# Designing a nanobody against a CHP02436-containing protein

The target was a bacterial CHP02436-containing protein, or possibly one domain of it. Its binding site was mostly helical and mixed hydrophobic, polar and positively charged side chains.

Target sequence: MKENVVVNKSKAFAIRIIRLYQYLLSDKKEYILSKQLLRSGTSIGANVKEAIQGQSKKDFIAKMQISLKEASETEYWLDLLHETDYLDENQYISINNDCVELIKLLTSIIKQSKE

Starting nanobody: EVQLVESGGGLVQPGGSLRLSCAASGRTSSIFLMAWYRQAPGKGRELVAGILRGGFTFYADSVKGRFTISRDNAKNTLYLQMNSLRPEDTAVYYCVADLEDSDYSGYGSEDGFDYWGQGTLVTVSS

In silico complex, binder last:
Amino acid sequence: MKENVVVNKSKAFAIRIIRLYQYLLSDKKEYILSKQLLRSGTSIGANVKEAIQGQSKKDFIAKMQISLKEASETEYWLDLLHETDYLDENQYISINNDCVELIKLLTSIIKQSKE
Amino acid sequence: EVQLVESGGGLVQPGGSLRLSCAASGRTSSIFLMAWYRQAPGKGRELVAGILRGGFTFYADSVKGRFTISRDNAKNTLYLQMNSLRPEDTAVYYCVADLEDSDYSGYGSEDGFDYWGQGTLVTVSS
């Protein structure tokens, strides 16, 4: 609905992902899944920014679809980190809720843009 | 596939400044993440600062506000501006990189990075 909302939320999420990466690297010595998480989690907002700066409706939809794909991948990495005990329940729920919120928002934006 | 060469280390007095450089060559367009690590004598390696391809930067708490990481894409060069240096900043500083298209997840590489420079010594002493 509001492009400003997805821009702001995806940037805030990217910052949380960067801090989680630093935690996983320094405190848990986990650097394999955490790099995948860093790449996918920060790419959500990068693709949103590219979509907003695009010059056509097709380009906007394509970049938003890439952002949604990255958000879905991020959800998968968070699930794996939780299932392997690198994130406790409270850590996982907190950041996964933000990720799911982005997935729902991106899905809604893409659906509305195709209408 | 990527070569990293650091420069700019040296001896400096407490409170002083240095600027480290890291020239990258090879498959530089595939670099997703560049960072600086350091290793003090008798200590393990620690992440100092990193920069993502999109320009996002991050820092260890111990250097926030004093160090600035940047990258010149035209020159394929990573920089670390170190201000307000302290004796505890004394270390060998390493430039590191990781590629976007690598299925290699960091196994067999130190601290999860595939490419390391040879290091440059920074000594902060009176």

All structures and binding outcomes here were predictions, with no experimental measurements behind them. Numbering ran sequentially along each chain, without an antibody scheme.

In the starting nanobody, CDR2 set Leu52 against target Thr42, Phe56 against Ile18, and Phe58 against Ile18, Tyr21 and Gln22. CDR1's Phe32 met target Leu38 and Arg39, framework Leu47 met Leu25, and CDR3's Asp98 formed a salt bridge with Lys35. Each mutant was made from, and compared with, the best design so far, called the incumbent.

## L52Q, F56Y and G112E

The mutant carrying L52Q, F56Y and G112E was predicted to bind worse. The original residues had contacted target Thr42, Ile18 and Lys35, respectively. Polar glutamine may have replaced leucine's packing poorly, but the mutant could not be placed reliably, so the cause remained uncertain.

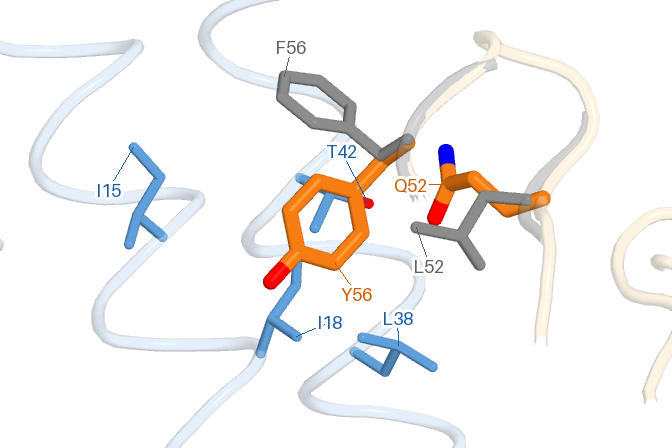
F56Y and L52Q overlaid on the earlier pose, with old side chains gray, new ones orange, and target Ile15, Ile18, Leu38 and Thr42 blue. Only one of the repeated predictions is pictured each time, with dashes for its possible hydrogen bonds; only those that persist from model to model count as bonds in the text.

## F58Y and L99I

Together, F58Y and L99I were expected to hurt. CDR3's Leu99 had only grazed target Arg39, whereas Phe58 had been well packed. Tyrosine's extra hydroxyl was therefore the likelier problem, although no dependable model of the complex emerged.

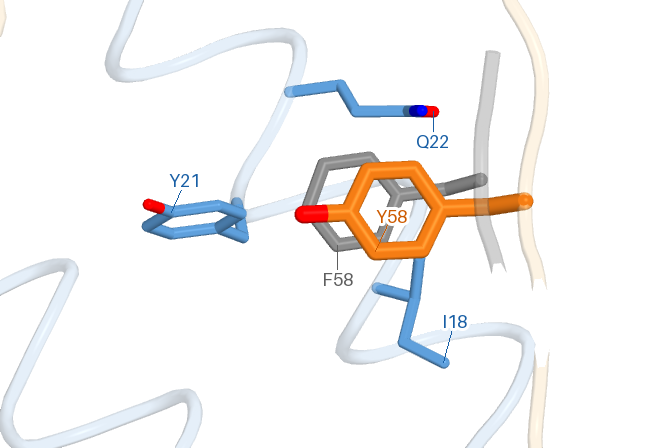
F58Y beside target Ile18, Tyr21 and Gln22.

## F58S, Y59S and G112E

Combining F58S, Y59S and G112E gave worse predicted binding. The serines removed two CDR2 rings: the packed Phe58, and Tyr59, whose link to target Gln22 was a backbone hydrogen bond. Lost hydrophobic surface plausibly mattered, but the new pose was uncertain, and the starting design remained the incumbent.

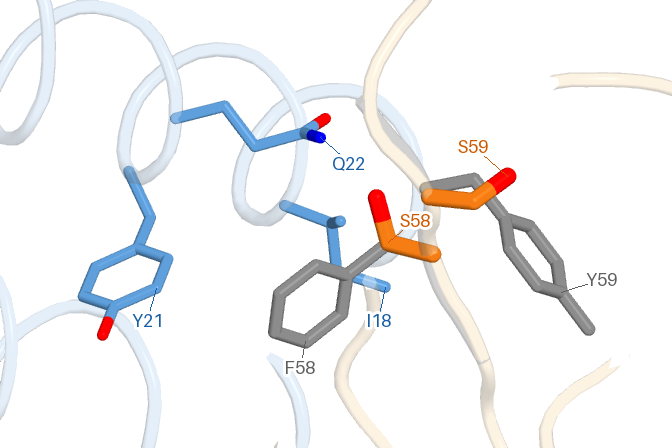
F58S and Y59S overlaid on the earlier pose, near target Ile18, Tyr21 and Gln22.

## G54A and G112E

With G54A and G112E, the nanobody was predicted to bind far better. In CDR3, Glu112 kept glycine's backbone hydrogen bond to target Lys35 and added packing against Leu25 and Tyr31. The binder's Phe56 also gained contact with target Ala14.

CDR2 position 54 made no lasting contact before or after, so glutamate seemed the likelier contributor. Its methylene groups offered packing surface that glycine lacked, and its charge may have suited the nearby lysine. Both mutations were carried forward.

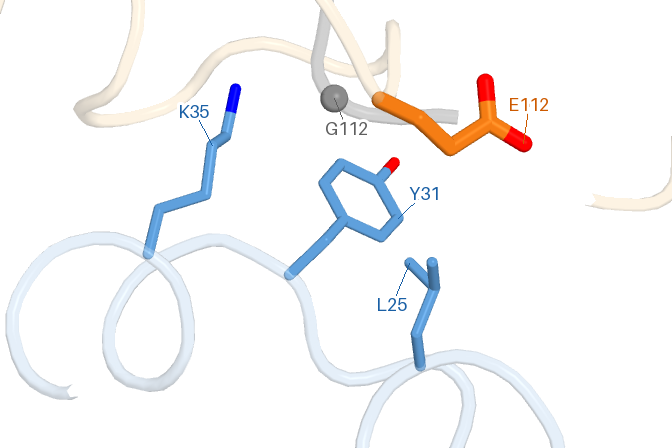
G112E with target Leu25, Tyr31 and Lys35.

## F58L and D111A

The pair F58L and D111A was expected to hurt. Leu58 still reached target Ile18, Tyr21 and Gln22, while CDR3's Ala111 lost aspartate's faint contact with Tyr31. A branched side chain may have fitted less snugly than a flat ring, though the lost charge could also have mattered.

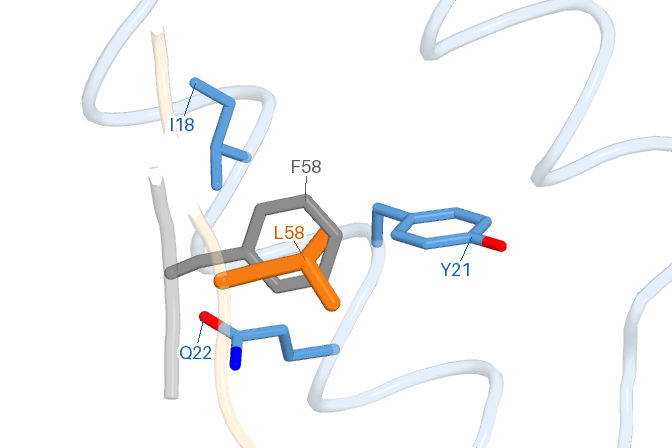
F58L against target Ile18, Tyr21 and Gln22.

## F58W, D98W and E100K

For F58W, D98W and E100K, predicted binding was far worse. No trustworthy pose emerged, but chemistry suggested several liabilities. Tryptophan enlarged position 58, Trp98 could not preserve the salt bridge to target Lys35, and Lys100 put positive charge where glutamate had brushed target Arg39.

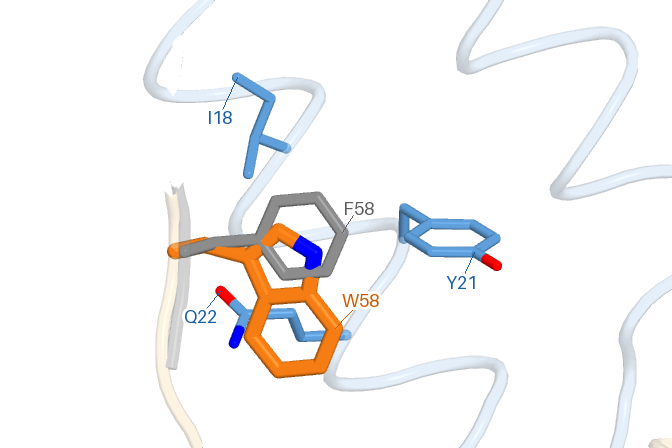
F58W overlaid on the earlier pose, beside target Ile18, Tyr21 and Gln22.

## E100Q, E112W and F113D

The CDR3 mutations E100Q, E112W and F113D were expected to hurt. Gln100 packed more closely against target Arg39, but Trp112 exchanged glutamate's packing and backbone hydrogen bond for glancing contacts with Lys35, Gln36 and Arg39. Asp113 lost phenylalanine's light contacts with target Tyr21 and Lys35, and framework Leu47 left Leu25. These losses apparently outweighed the gain.

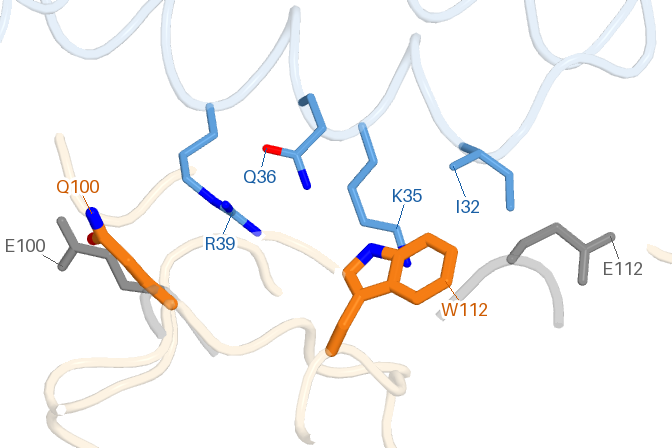
E112W and E100Q near target Ile32, Lys35, Gln36 and Arg39, with the old binder overlaid on the new pose.

## F56M, G106V and S109W

Introducing F56M, G106V and S109W left predicted binding about the same. Met56 retained contact with target Ala14 and Ile18, suggesting that a flexible hydrophobic chain could stand in for the ring. In CDR3, position 106 stayed off the interface, and position 109 traded a marginal contact with target Tyr31 for one with Ile32. The incumbent was retained.

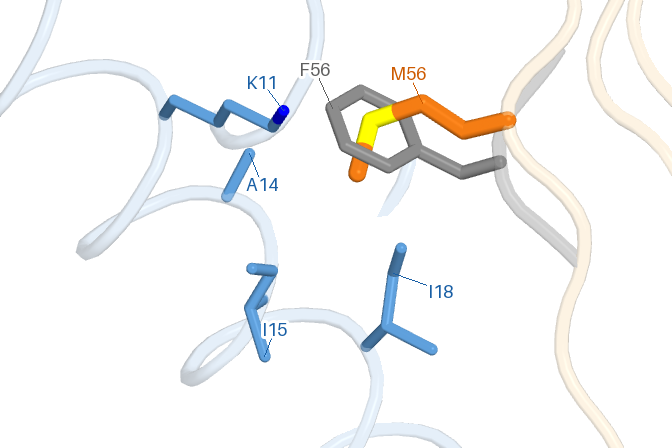
F56M among target Lys11, Ala14, Ile15 and Ile18.

## F58Y, Y59N and Y107F

The F58Y, Y59N and Y107F mutant was predicted to bind far worse. CDR3's Tyr107 had made no persistent contact, so suspicion fell on the two CDR2 residues beside target Gln22. Without a reliable pose, their new contacts were unknown.

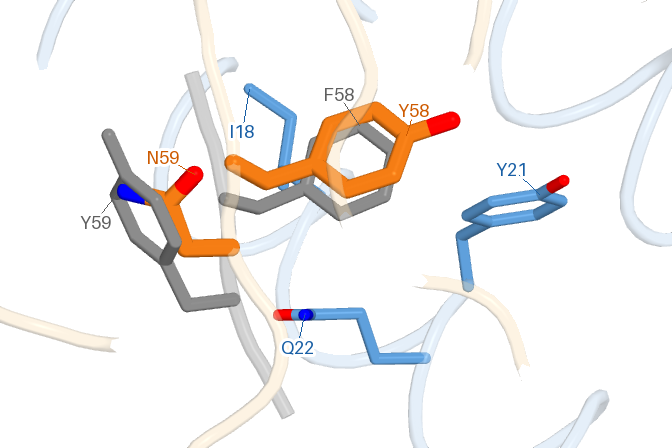
F58Y and Y59N near target Ile18, Tyr21 and Gln22.

## F56Y, T57I and S109G

As a group, F56Y, T57I and S109G were expected to help. Tyr56 kept the contacts with target Ala14 and Ile18 and added Thr42, perhaps because a hydroxyl-bearing ring suited that partly polar edge. The binder's Phe32 also regained contact with target Leu38. Position 57 remained out of contact and position 109 still skimmed target Tyr31, though either could have influenced loop shape. This mutant became the incumbent.

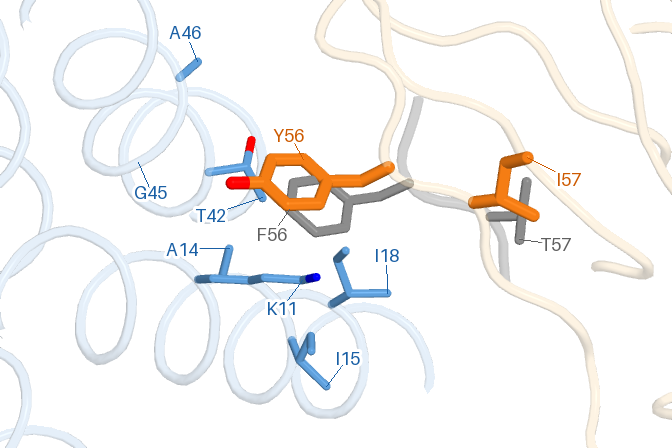
F56Y and T57I with target residues including Ala14, Ile18 and Thr42.

## L33V, Y59H and E110D

After L33V, Y59H and E110D, binding was predicted to be far worse. In CDR1, the shorter Val33 lost light contacts with target Tyr21 and Leu38, and neighboring Phe32 traded Leu38 for Lys35. His59 preserved the backbone hydrogen bond to target Gln22, but CDR3's Asp110 lost the one to Tyr31. Disturbed CDR1 packing was one possible cause.

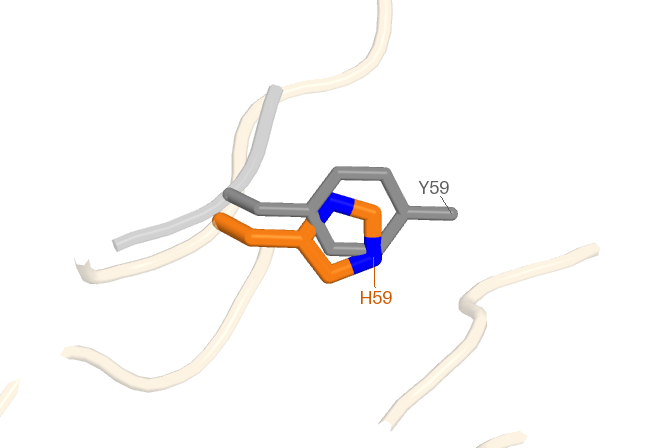
Y59H, with no target residue close enough to be drawn.

## M34S, E100D and E110G

The combination of M34S, E100D and E110G was predicted to bind better and became the incumbent. CDR1 position 34 stayed off the target, Asp100 remained marginal to target Arg39, and Gly110 gave up the backbone hydrogen bond to Tyr31. Framework Leu47 gained packing against target Tyr21, hinting at a small repositioning, but the contacts did not clearly explain the improvement.

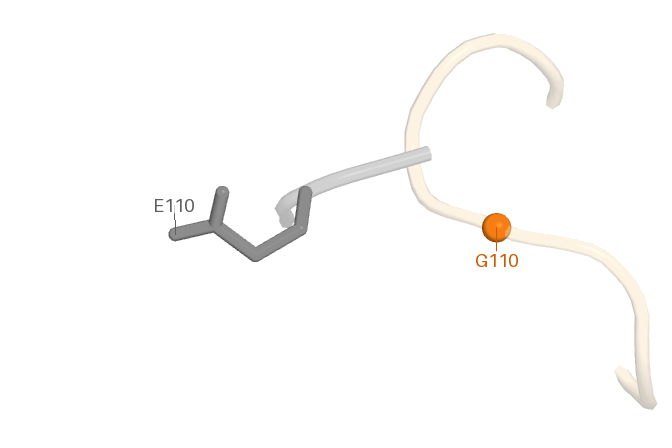
E110G, with the old binder overlaid on the new pose and no target residue near enough to be drawn.

## Y56F, D100E and E112G

The reversions Y56F, D100E and E112G were expected to hurt greatly. Positions 56 and 100 kept their contacts, but Gly112 lost hold of target Leu25, Tyr31 and Lys35. A salt bridge between framework Asp61 and target Arg19 also disappeared. The pattern supported a role for Glu112 without isolating it.

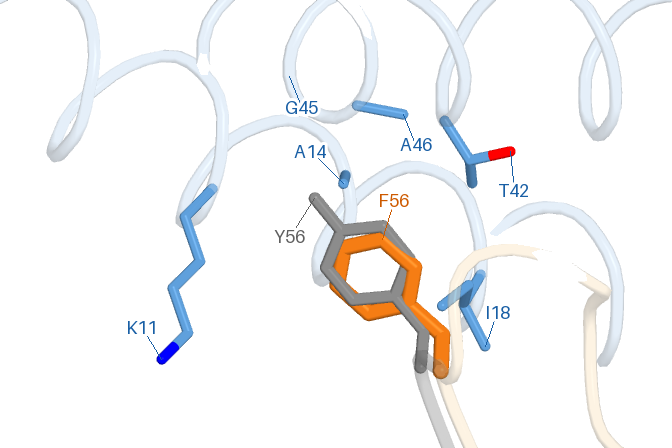
Y56F with target residues including Ala14, Ile18 and Thr42.

## Y56F, D111G and E112G

With Y56F, D111G and E112G, the prediction was for worse binding. Phe56 lost target Thr42, Gly111 lost a slight contact with Lys35, and Gly112 only grazed Tyr31 and Lys35. Removing glutamate's packing again offered a plausible explanation.

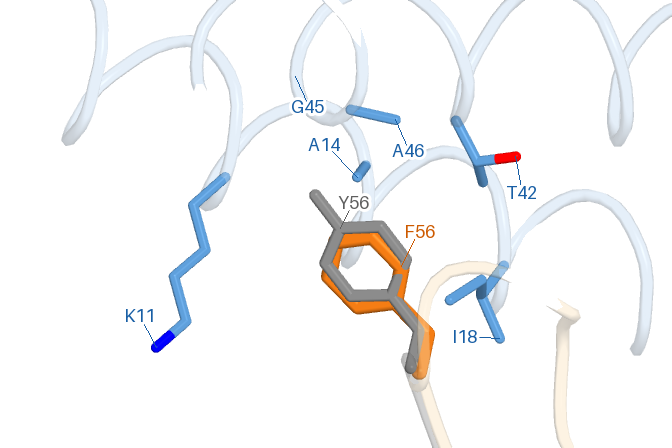
Y56F near target Lys11, Ala14, Ile18 and Thr42.

## L33F and F58W

Pairing L33F with F58W was expected to hurt severely. In the incumbent, Leu33 had rested against target Tyr21, and Phe58 against Ile18 and Gln22. Enlarging both may have crowded this helix, although the mutant's pose was too uncertain to tell.

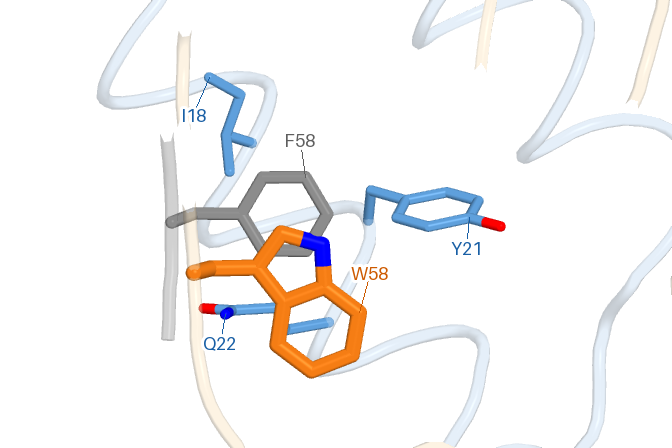
F58W beside target Ile18, Tyr21 and Gln22.

## The resulting design

The best design came from the M34S, E100D and E110G mutant, which also inherited G54A, F56Y, T57I, S109G and G112E. It was predicted to bind far better than the start, with a confidently modelled interface.

Final nanobody: EVQLVESGGGLVQPGGSLRLSCAASGRTSSIFLSAWYRQAPGKGRELVAGILRAGYIFYADSVKGRFTISRDNAKNTLYLQMNSLRPEDTAVYYCVADLDDSDYSGYGGGDEFDYWGQGTLVTVSS

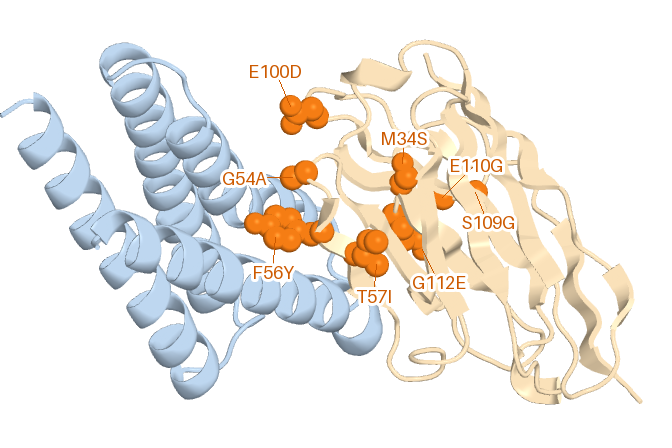
The final complex, with the target pale blue, the binder pale orange, and side chains differing from the start as orange spheres.

## What the target wanted from a binder

The predictions favored hydrophobic coverage of target Ile18, Tyr21, Leu25 and Leu38 by the binder's Phe32, Leu33, Leu47, Leu52, Tyr56 and Phe58. Position 58 appeared to need phenylalanine, since every mutant replacing it fared worse. Position 56 seemed to accept either a ring or methionine, and Tyr59 contributed a backbone hydrogen bond to target Gln22.

They also favored acidic partners around this patch: binder Asp98 and Asp114 for target Lys35, Asp61 for Arg19, and Glu112 lying against Leu25 and Tyr31. The changes to avoid were resizing positions 33 or 58, making position 52 polar, putting glycine or tryptophan at 112, and losing the acid at 98 while placing lysine near target Arg39. Because mutations always came in groups, each of these preferences remained an inference.